Reading a nanobody interface on BolA-like protein 3

A histidine on a helix, lying beside a β-strand rich in valine and isoleucine, marks this site on BolA-like protein 3 from Diploscapter pachys. The binder is a nanobody, numbered sequentially along its chain rather than by an antibody scheme. Every structure and binding outcome here is computed, and none is measured.

Target sequence, possibly one domain of the protein: MLSSGIRHFARSLCSAASKGEKLLESELRKGIEGIKHIKVEDVSGGCGASYAIQVEAASFKGLTKVQQHRRVTDTLGEHIKNIHAVTIVTKAV

Starting nanobody: QVQLVESGGGLVQVGGSLRLSCVVSGSISSRSPLGWYRQAPGKRREMVADILGSNILFYAGSVKGRFTISRDNAKKTSYLQMNNVKPEDTGVYYCRLDDRGAYWGQGTQVTVSS

At the start, the binder's CDR2 loop runs along the target strand, pairing backbones with V86 and I88. In the binder's framework, M47 rests against target K65 and H69, and K64 against target V89. Each candidate is made from the best design so far, the incumbent, and compared with it. Changes are always in the binder.

Binder R96, in CDR3, only grazes target V66. Is a gain, a loss or no change predicted from R96W?

Result: A large loss. The candidate has no reliable modelled pose. Tryptophan trades a flexible, charged side chain for a rigid double ring, but so faint an original contact does not explain the drop.

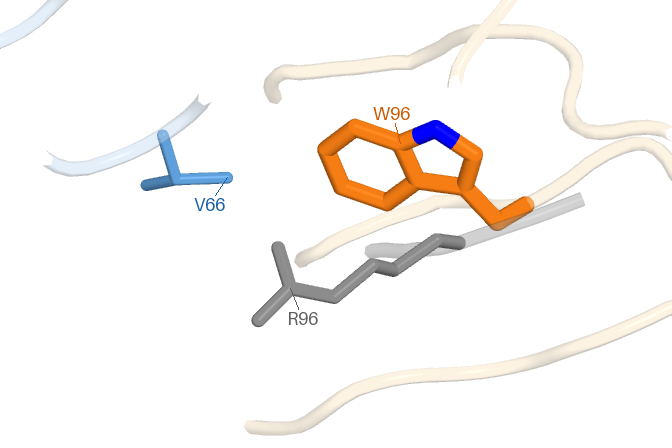
R96W near target V66, with the old side chain gray, the new one orange and the target's residues blue. These views use one predicted model apiece and draw its polar contacts as dashes; the discussion ignores those that don't recur across predictions.

Binder I56, in CDR2, rests against target I80. Suppose you are deciding whether to order I56Y: is it predicted to bind better or worse?

Result: Much worse, and its placement on the target is uncertain. A tyrosine ring is probably too bulky for the space beside I80.

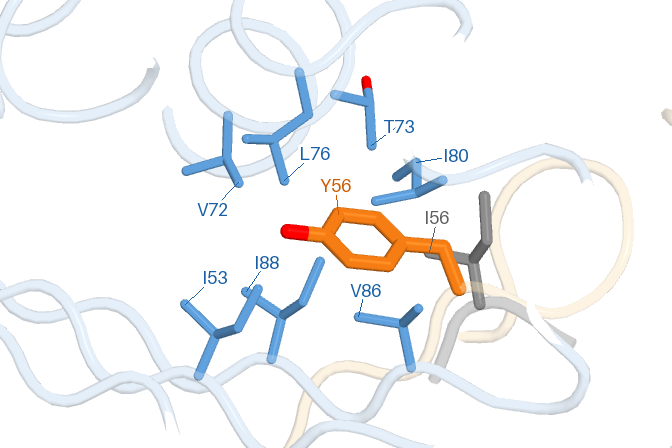
I56Y laid onto the earlier pose, among target T73, I80, V86 and I88.

Binder S32 and L34, in CDR1, make no lasting target contact, while N55, in CDR2, hydrogen-bonds to the backbone of target I83 and pairs backbones with V86. Is the candidate with S32Y, L34E and N55I expected to bind worse?

Result: Yes, far worse, with no dependable pose. Isoleucine cannot supply asparagine's side-chain hydrogen bond, though either CDR1 change could also contribute.

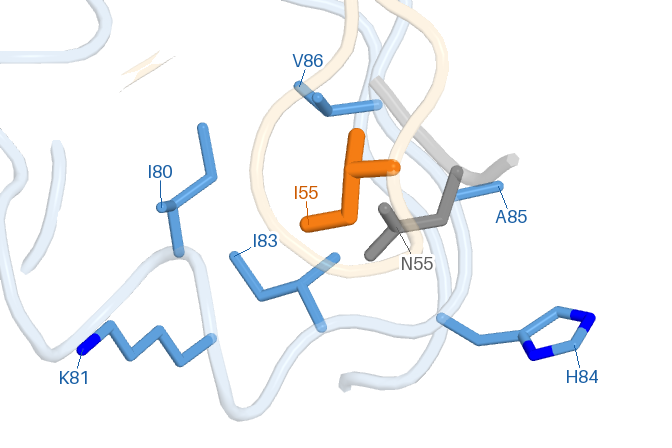
N55I with target I80, I83, H84 and V86.

Binder S32 has no regular partner on the target. True or false: S32N alone is predicted to favor binding.

Result: True, and this candidate becomes the incumbent. N32 also stays off the target, so contacts do not explain the gain; an effect on loop shape is one possibility.

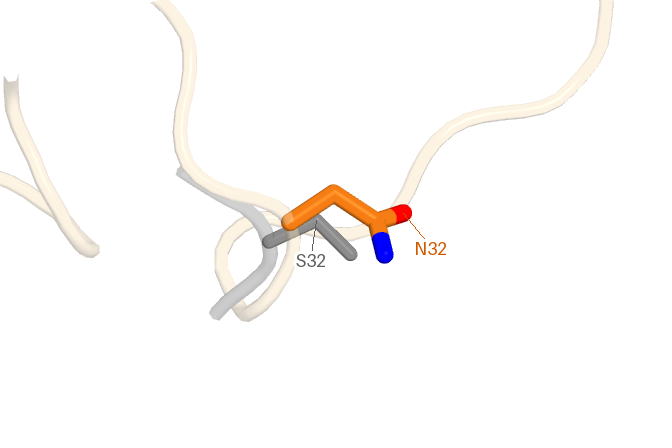
S32N, with no target residue close enough to be drawn.

In the incumbent's CDR2, L52 brushes target T73, I56 lightly meets T73, I80, V86 and I88, and Y59 lies against T87 while pairing backbones with I88. Do L52V, I56D and Y59N together predict a gain, a loss or no change?

Result: A large loss, with no settled pose. Aspartate at 56 would put a charge among mostly nonpolar side chains, a plausible cost that cannot be separated from the other changes.

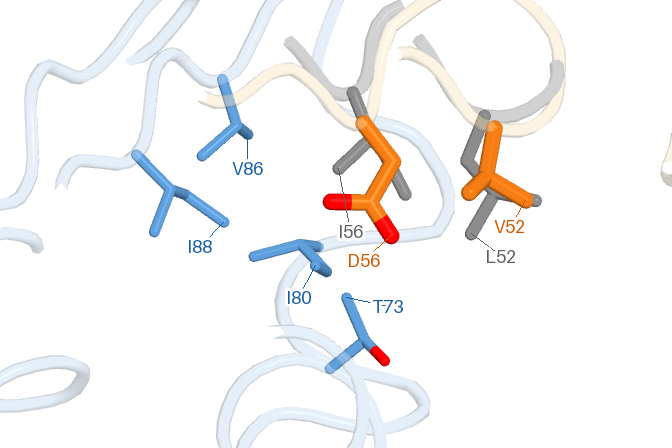
I56D and L52V laid onto the earlier pose, near target T73, I80, V86 and I88.

Binder I56 sits loosely among target T73, I80, V86 and I88. Would an order for I56L buy better or worse predicted binding?

Result: Much worse, and the candidate cannot be placed reliably. Leucine matches isoleucine in size, so shape probably matters. Isoleucine branches at the β-carbon, next to the backbone, which suits an extended strand; leucine branches farther out.

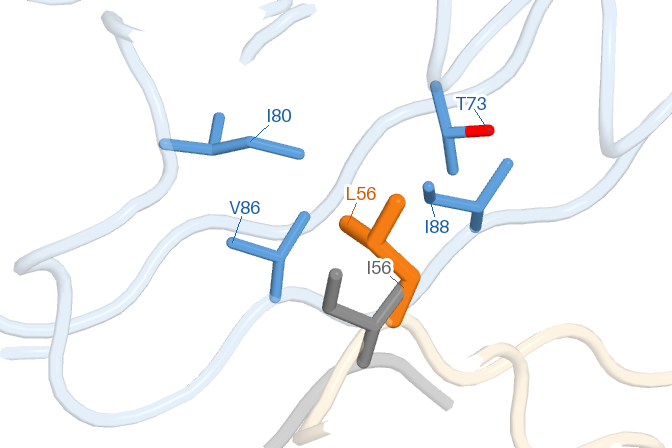
I56L laid onto the earlier pose, with target T73, I80, V86 and I88.

Binder R31, in CDR1, has no lasting contact, I56 makes its light ones, and L57 pairs backbones with target V86 and I88. Will R31S, I56V and L57M together worsen predicted binding?

Result: No, they improve it, and all three carry forward. V56 settles against I80, M57 keeps the backbone pairing and adds contact with target T87, and S31 stays clear. Valine retains the β-branch in a smaller side chain, which may fit better, but no change can take sole credit.

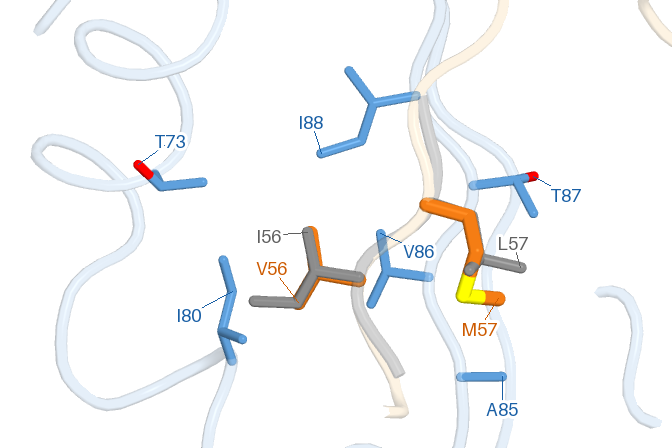
L57M and I56V beside target I80, V86, T87 and I88.

Binder N55 hydrogen-bonds to the backbone of target I83 and pairs with that of V86. True or false: N55D is expected to favor binding.

Result: False; it is strongly disfavored, and no trustworthy pose emerges. Aspartate has nearly the same shape but carries a charge and, like the isoleucine tried earlier, lacks a side-chain hydrogen-bond donor. The target backbone probably needs that donor.

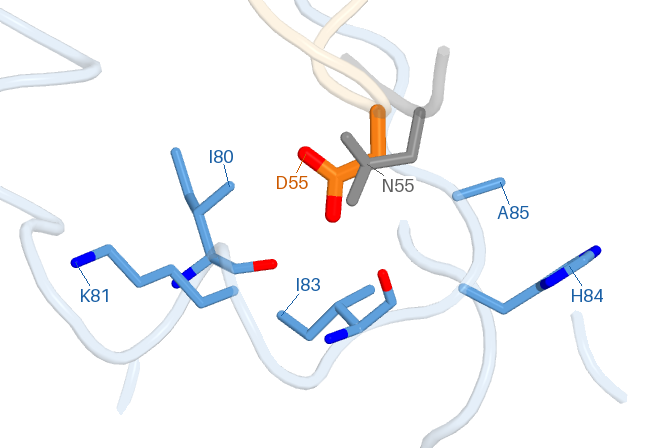
N55D laid onto the earlier pose, near target I80, I83 and H84.

Binder R96 is still just within reach of target V66. What is predicted for R96K: gain, loss or no change?

Result: A large loss, although K96 grazes V66 just as arginine does. Contacts leave this unexplained. With both lysine and tryptophan faring poorly, arginine's guanidinium group may be doing something particular, perhaps within the nanobody.

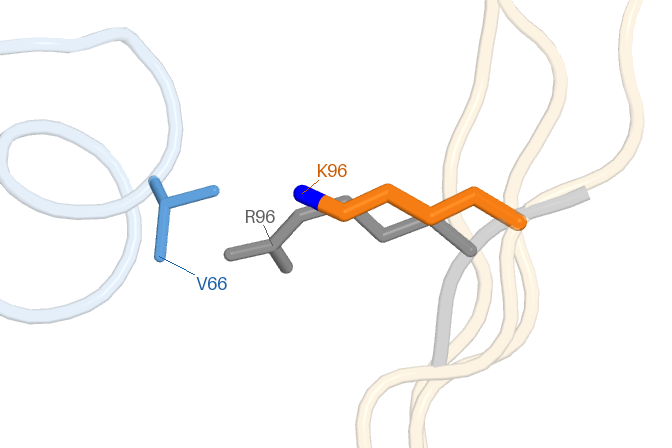
R96K beside target V66.

Binder N32 is off the target, and V56 leans on target I80. N32S and V56I would restore their starting residues. If you order this candidate, should you expect better or worse binding?

Result: Worse, in the prediction. S32 makes no lasting contact, and I56 returns to light touches on T73, I80, V86 and I88. The looser fit may matter, but undoing S32N, helpful by itself earlier, could also account for the drop.

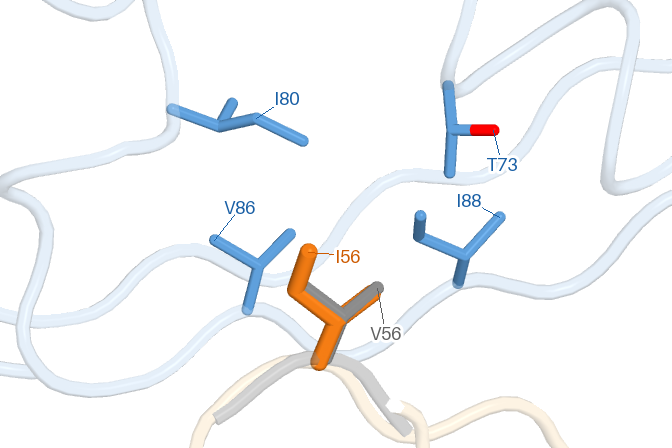
V56I among target T73, I80, V86 and I88.

Binder V56 contacts target I80, M57 pairs along the strand and touches T87, and F58, also in CDR2, nestles against H69, T73 and I88. Is binding predicted to worsen with V56M, M57F and F58N?

Result: Yes, greatly, and the pose becomes uncertain. Position 56 loses its β-branch and position 58 its aromatic ring. Either could hurt, as could the new ring at 57.

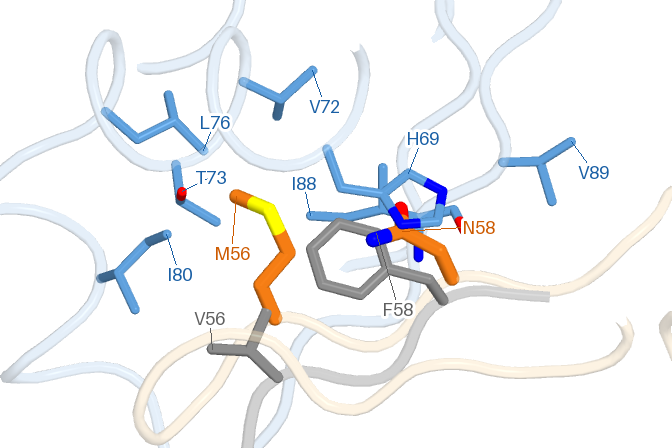
V56M and F58N laid onto the earlier pose, near target H69, T73, I80 and I88.

Binder L52 only skims target T73. True or false: L52D favors predicted binding.

Result: False; it disfavors binding heavily, leaving no reliable pose. The light contact explains little. Leucine may support CDR2 or shelter the interface edge, jobs a charged side chain would do poorly.

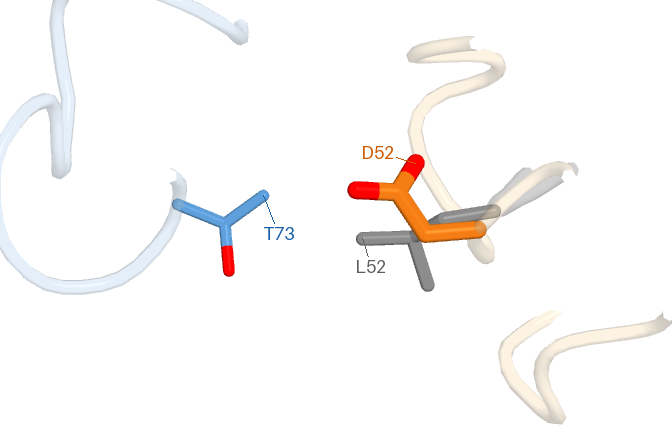
L52D laid onto the earlier pose, beside target T73.

Binder F58 spans target H69 and T73 on the helix and I88 on the strand. Does F58M give a predicted gain, loss or no change?

Result: A large loss. M58 still reaches H69 and I88 but loses T73, and binder M57 loses its contact with T87. A flexible chain seems unable to fill the space as a flat ring does, even though both are nonpolar.

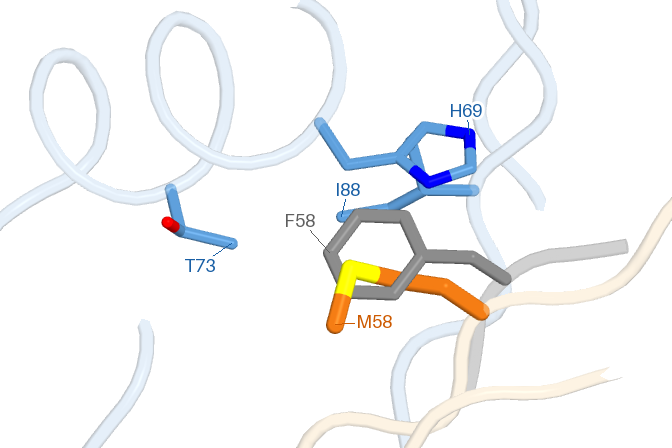
F58M with target H69, T73 and I88.

Binder L52 brushes target T73, and Y59 covers T87 while pairing backbones with I88. Before ordering L52T with Y59S, would you expect better or worse binding?

Result: Far worse, with no dependable modelled placement. Both changes install small polar side chains, probably giving up nonpolar surface, and their shares of the loss are unknown.

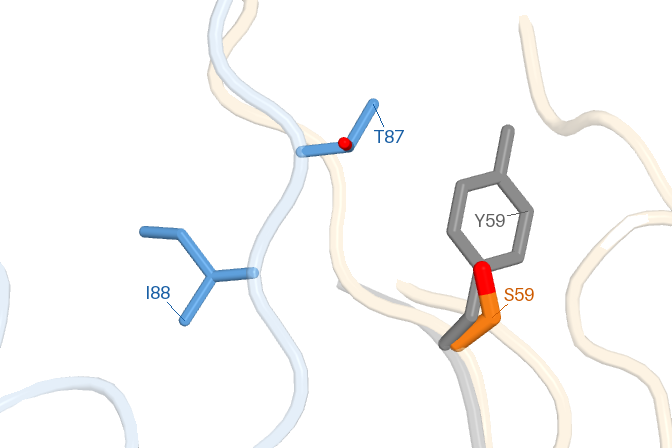
Y59S laid onto the earlier pose, near target T87 and I88.

Binder F58 meets target H69, T73 and I88, and Y59 meets T87 and the I88 backbone. Is the candidate with F58I and Y59R predicted to bind worse?

Result: Yes, much worse, and its pose is unresolved. Losing the ring at 58 fits the methionine result, though the new charge at 59 may contribute.

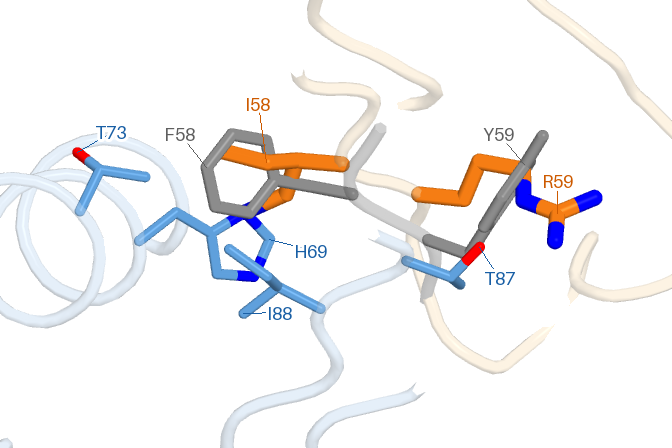
F58I and Y59R with target H69, T73, T87 and I88.

Binder D98, in CDR3, forms a salt bridge with target R70. True or false: D98S is predicted to favor binding.

Result: False; binding is about the same, and the incumbent stays. S98 loses the bridge and finds no lasting partner. The bridge apparently adds little, as is common when water competes for both charges.

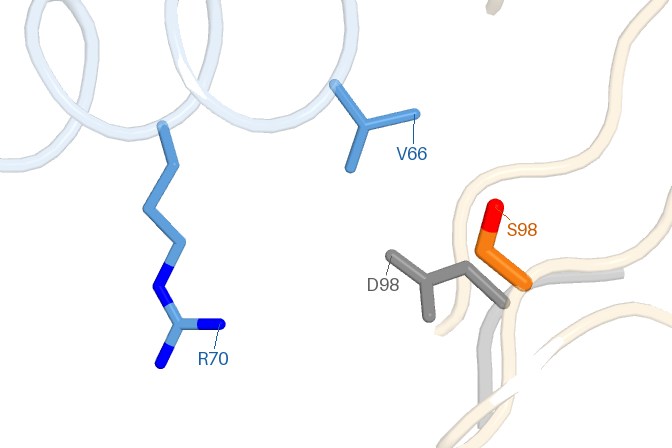
D98S near target V66 and R70.

Binder Y59 lies on target T87 and pairs backbones with I88, while D98 bridges to R70. From Y59L with D98E, is the prediction gain, loss or no change?

Result: A gain, and both changes enter the incumbent. L59 keeps tyrosine's contacts, so a ring is not required there. E98 rests against target V66 instead of bridging to R70, perhaps helped by its extra methylene group. Either change, or both, may be responsible.

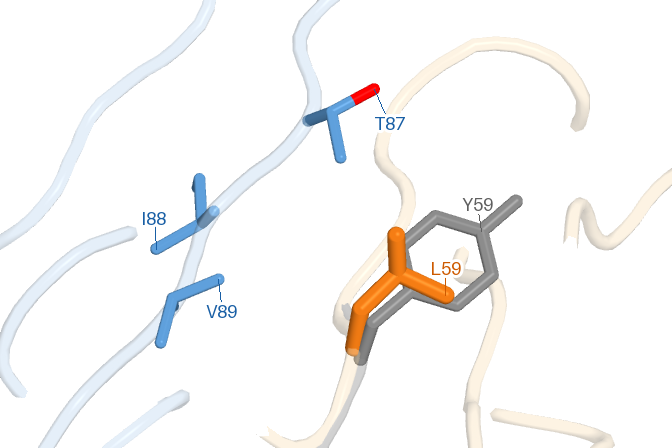
Y59L beside target T87, I88 and V89.

Binder F58 sits against target H69, T73 and I88, and L59 against T87, with its backbone paired to I88. Would ordering F58Y with L59K bring better or worse predicted binding?

Result: Much worse, with no credible pose. The added hydroxyl may not fit between helix and strand, or lysine may suit T87 poorly; this candidate cannot tell us which.

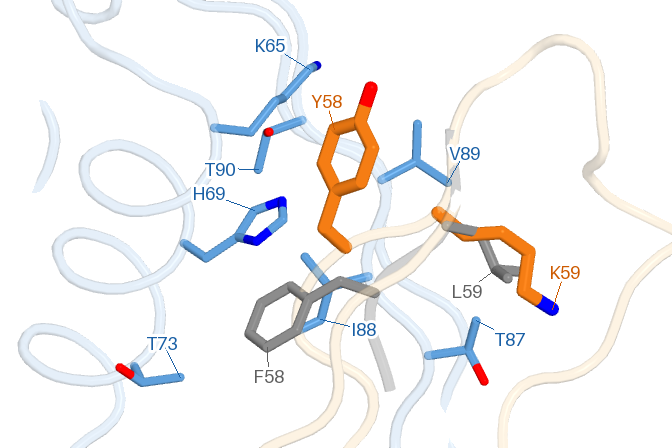
F58Y and L59K laid onto the earlier pose, near target H69, T73, T87 and I88.

Binder F58 keeps its contacts with target H69, T73 and I88. Is F58T alone expected to bind worse?

Result: Yes, far worse, and it cannot be positioned reliably. Threonine suits strands, but it is probably too short and polar to fill the ring's place.

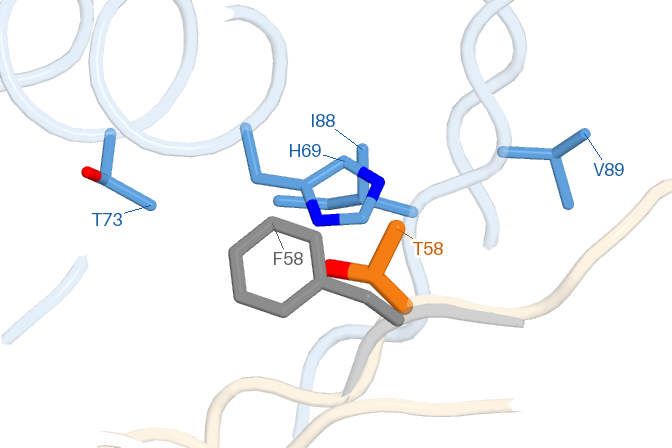
F58T with target H69, T73, I88 and V89.

The best design overall carries R31S, S32N, I56V, L57M, Y59L and D98E. It is predicted to bind far better than the start, and its interface is modelled with confidence.

Final nanobody: QVQLVESGGGLVQVGGSLRLSCVVSGSISSSNPLGWYRQAPGKRREMVADILGSNVMFLAGSVKGRFTISRDNAKKTSYLQMNNVKPEDTGVYYCRLEDRGAYWGQGTQVTVSS

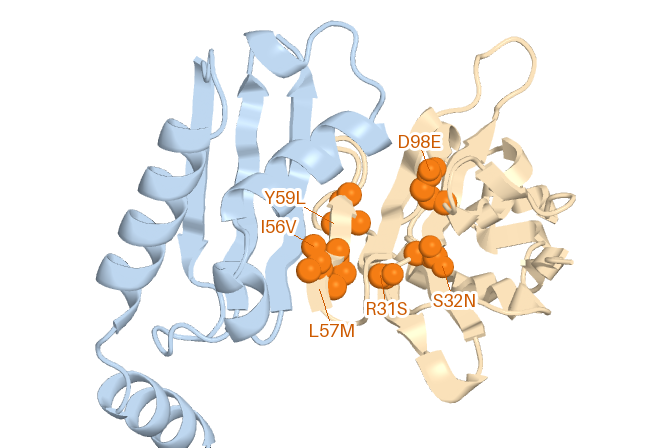
The final complex, target pale blue and binder pale orange, with side chains that differ from the start as orange spheres.

For this target, the predictions favor a CDR2 strand whose backbone, at binder positions 55, 57 and 59, pairs with target V86 and I88. They favor asparagine at 55 to hydrogen-bond to the I83 backbone, a small β-branched valine at 56 against I80 and V86, and phenylalanine at 58 against H69, T73 and I88. Methionine or leucine serves at 57, and leucine or tyrosine at 59 covers T87. Around this core, binder M47 meets K65 and H69, K64 meets V89, and E98 meets V66; a salt bridge to target R70 appears optional.

The predictions also favor keeping binder N32, L52 and R96, for reasons their contacts do not reveal. They argue against aspartate at 52 or 55, tyrosine or leucine at 56, and replacing F58. Polar or charged residues at 59 are suspect too, although they appear only alongside other changes.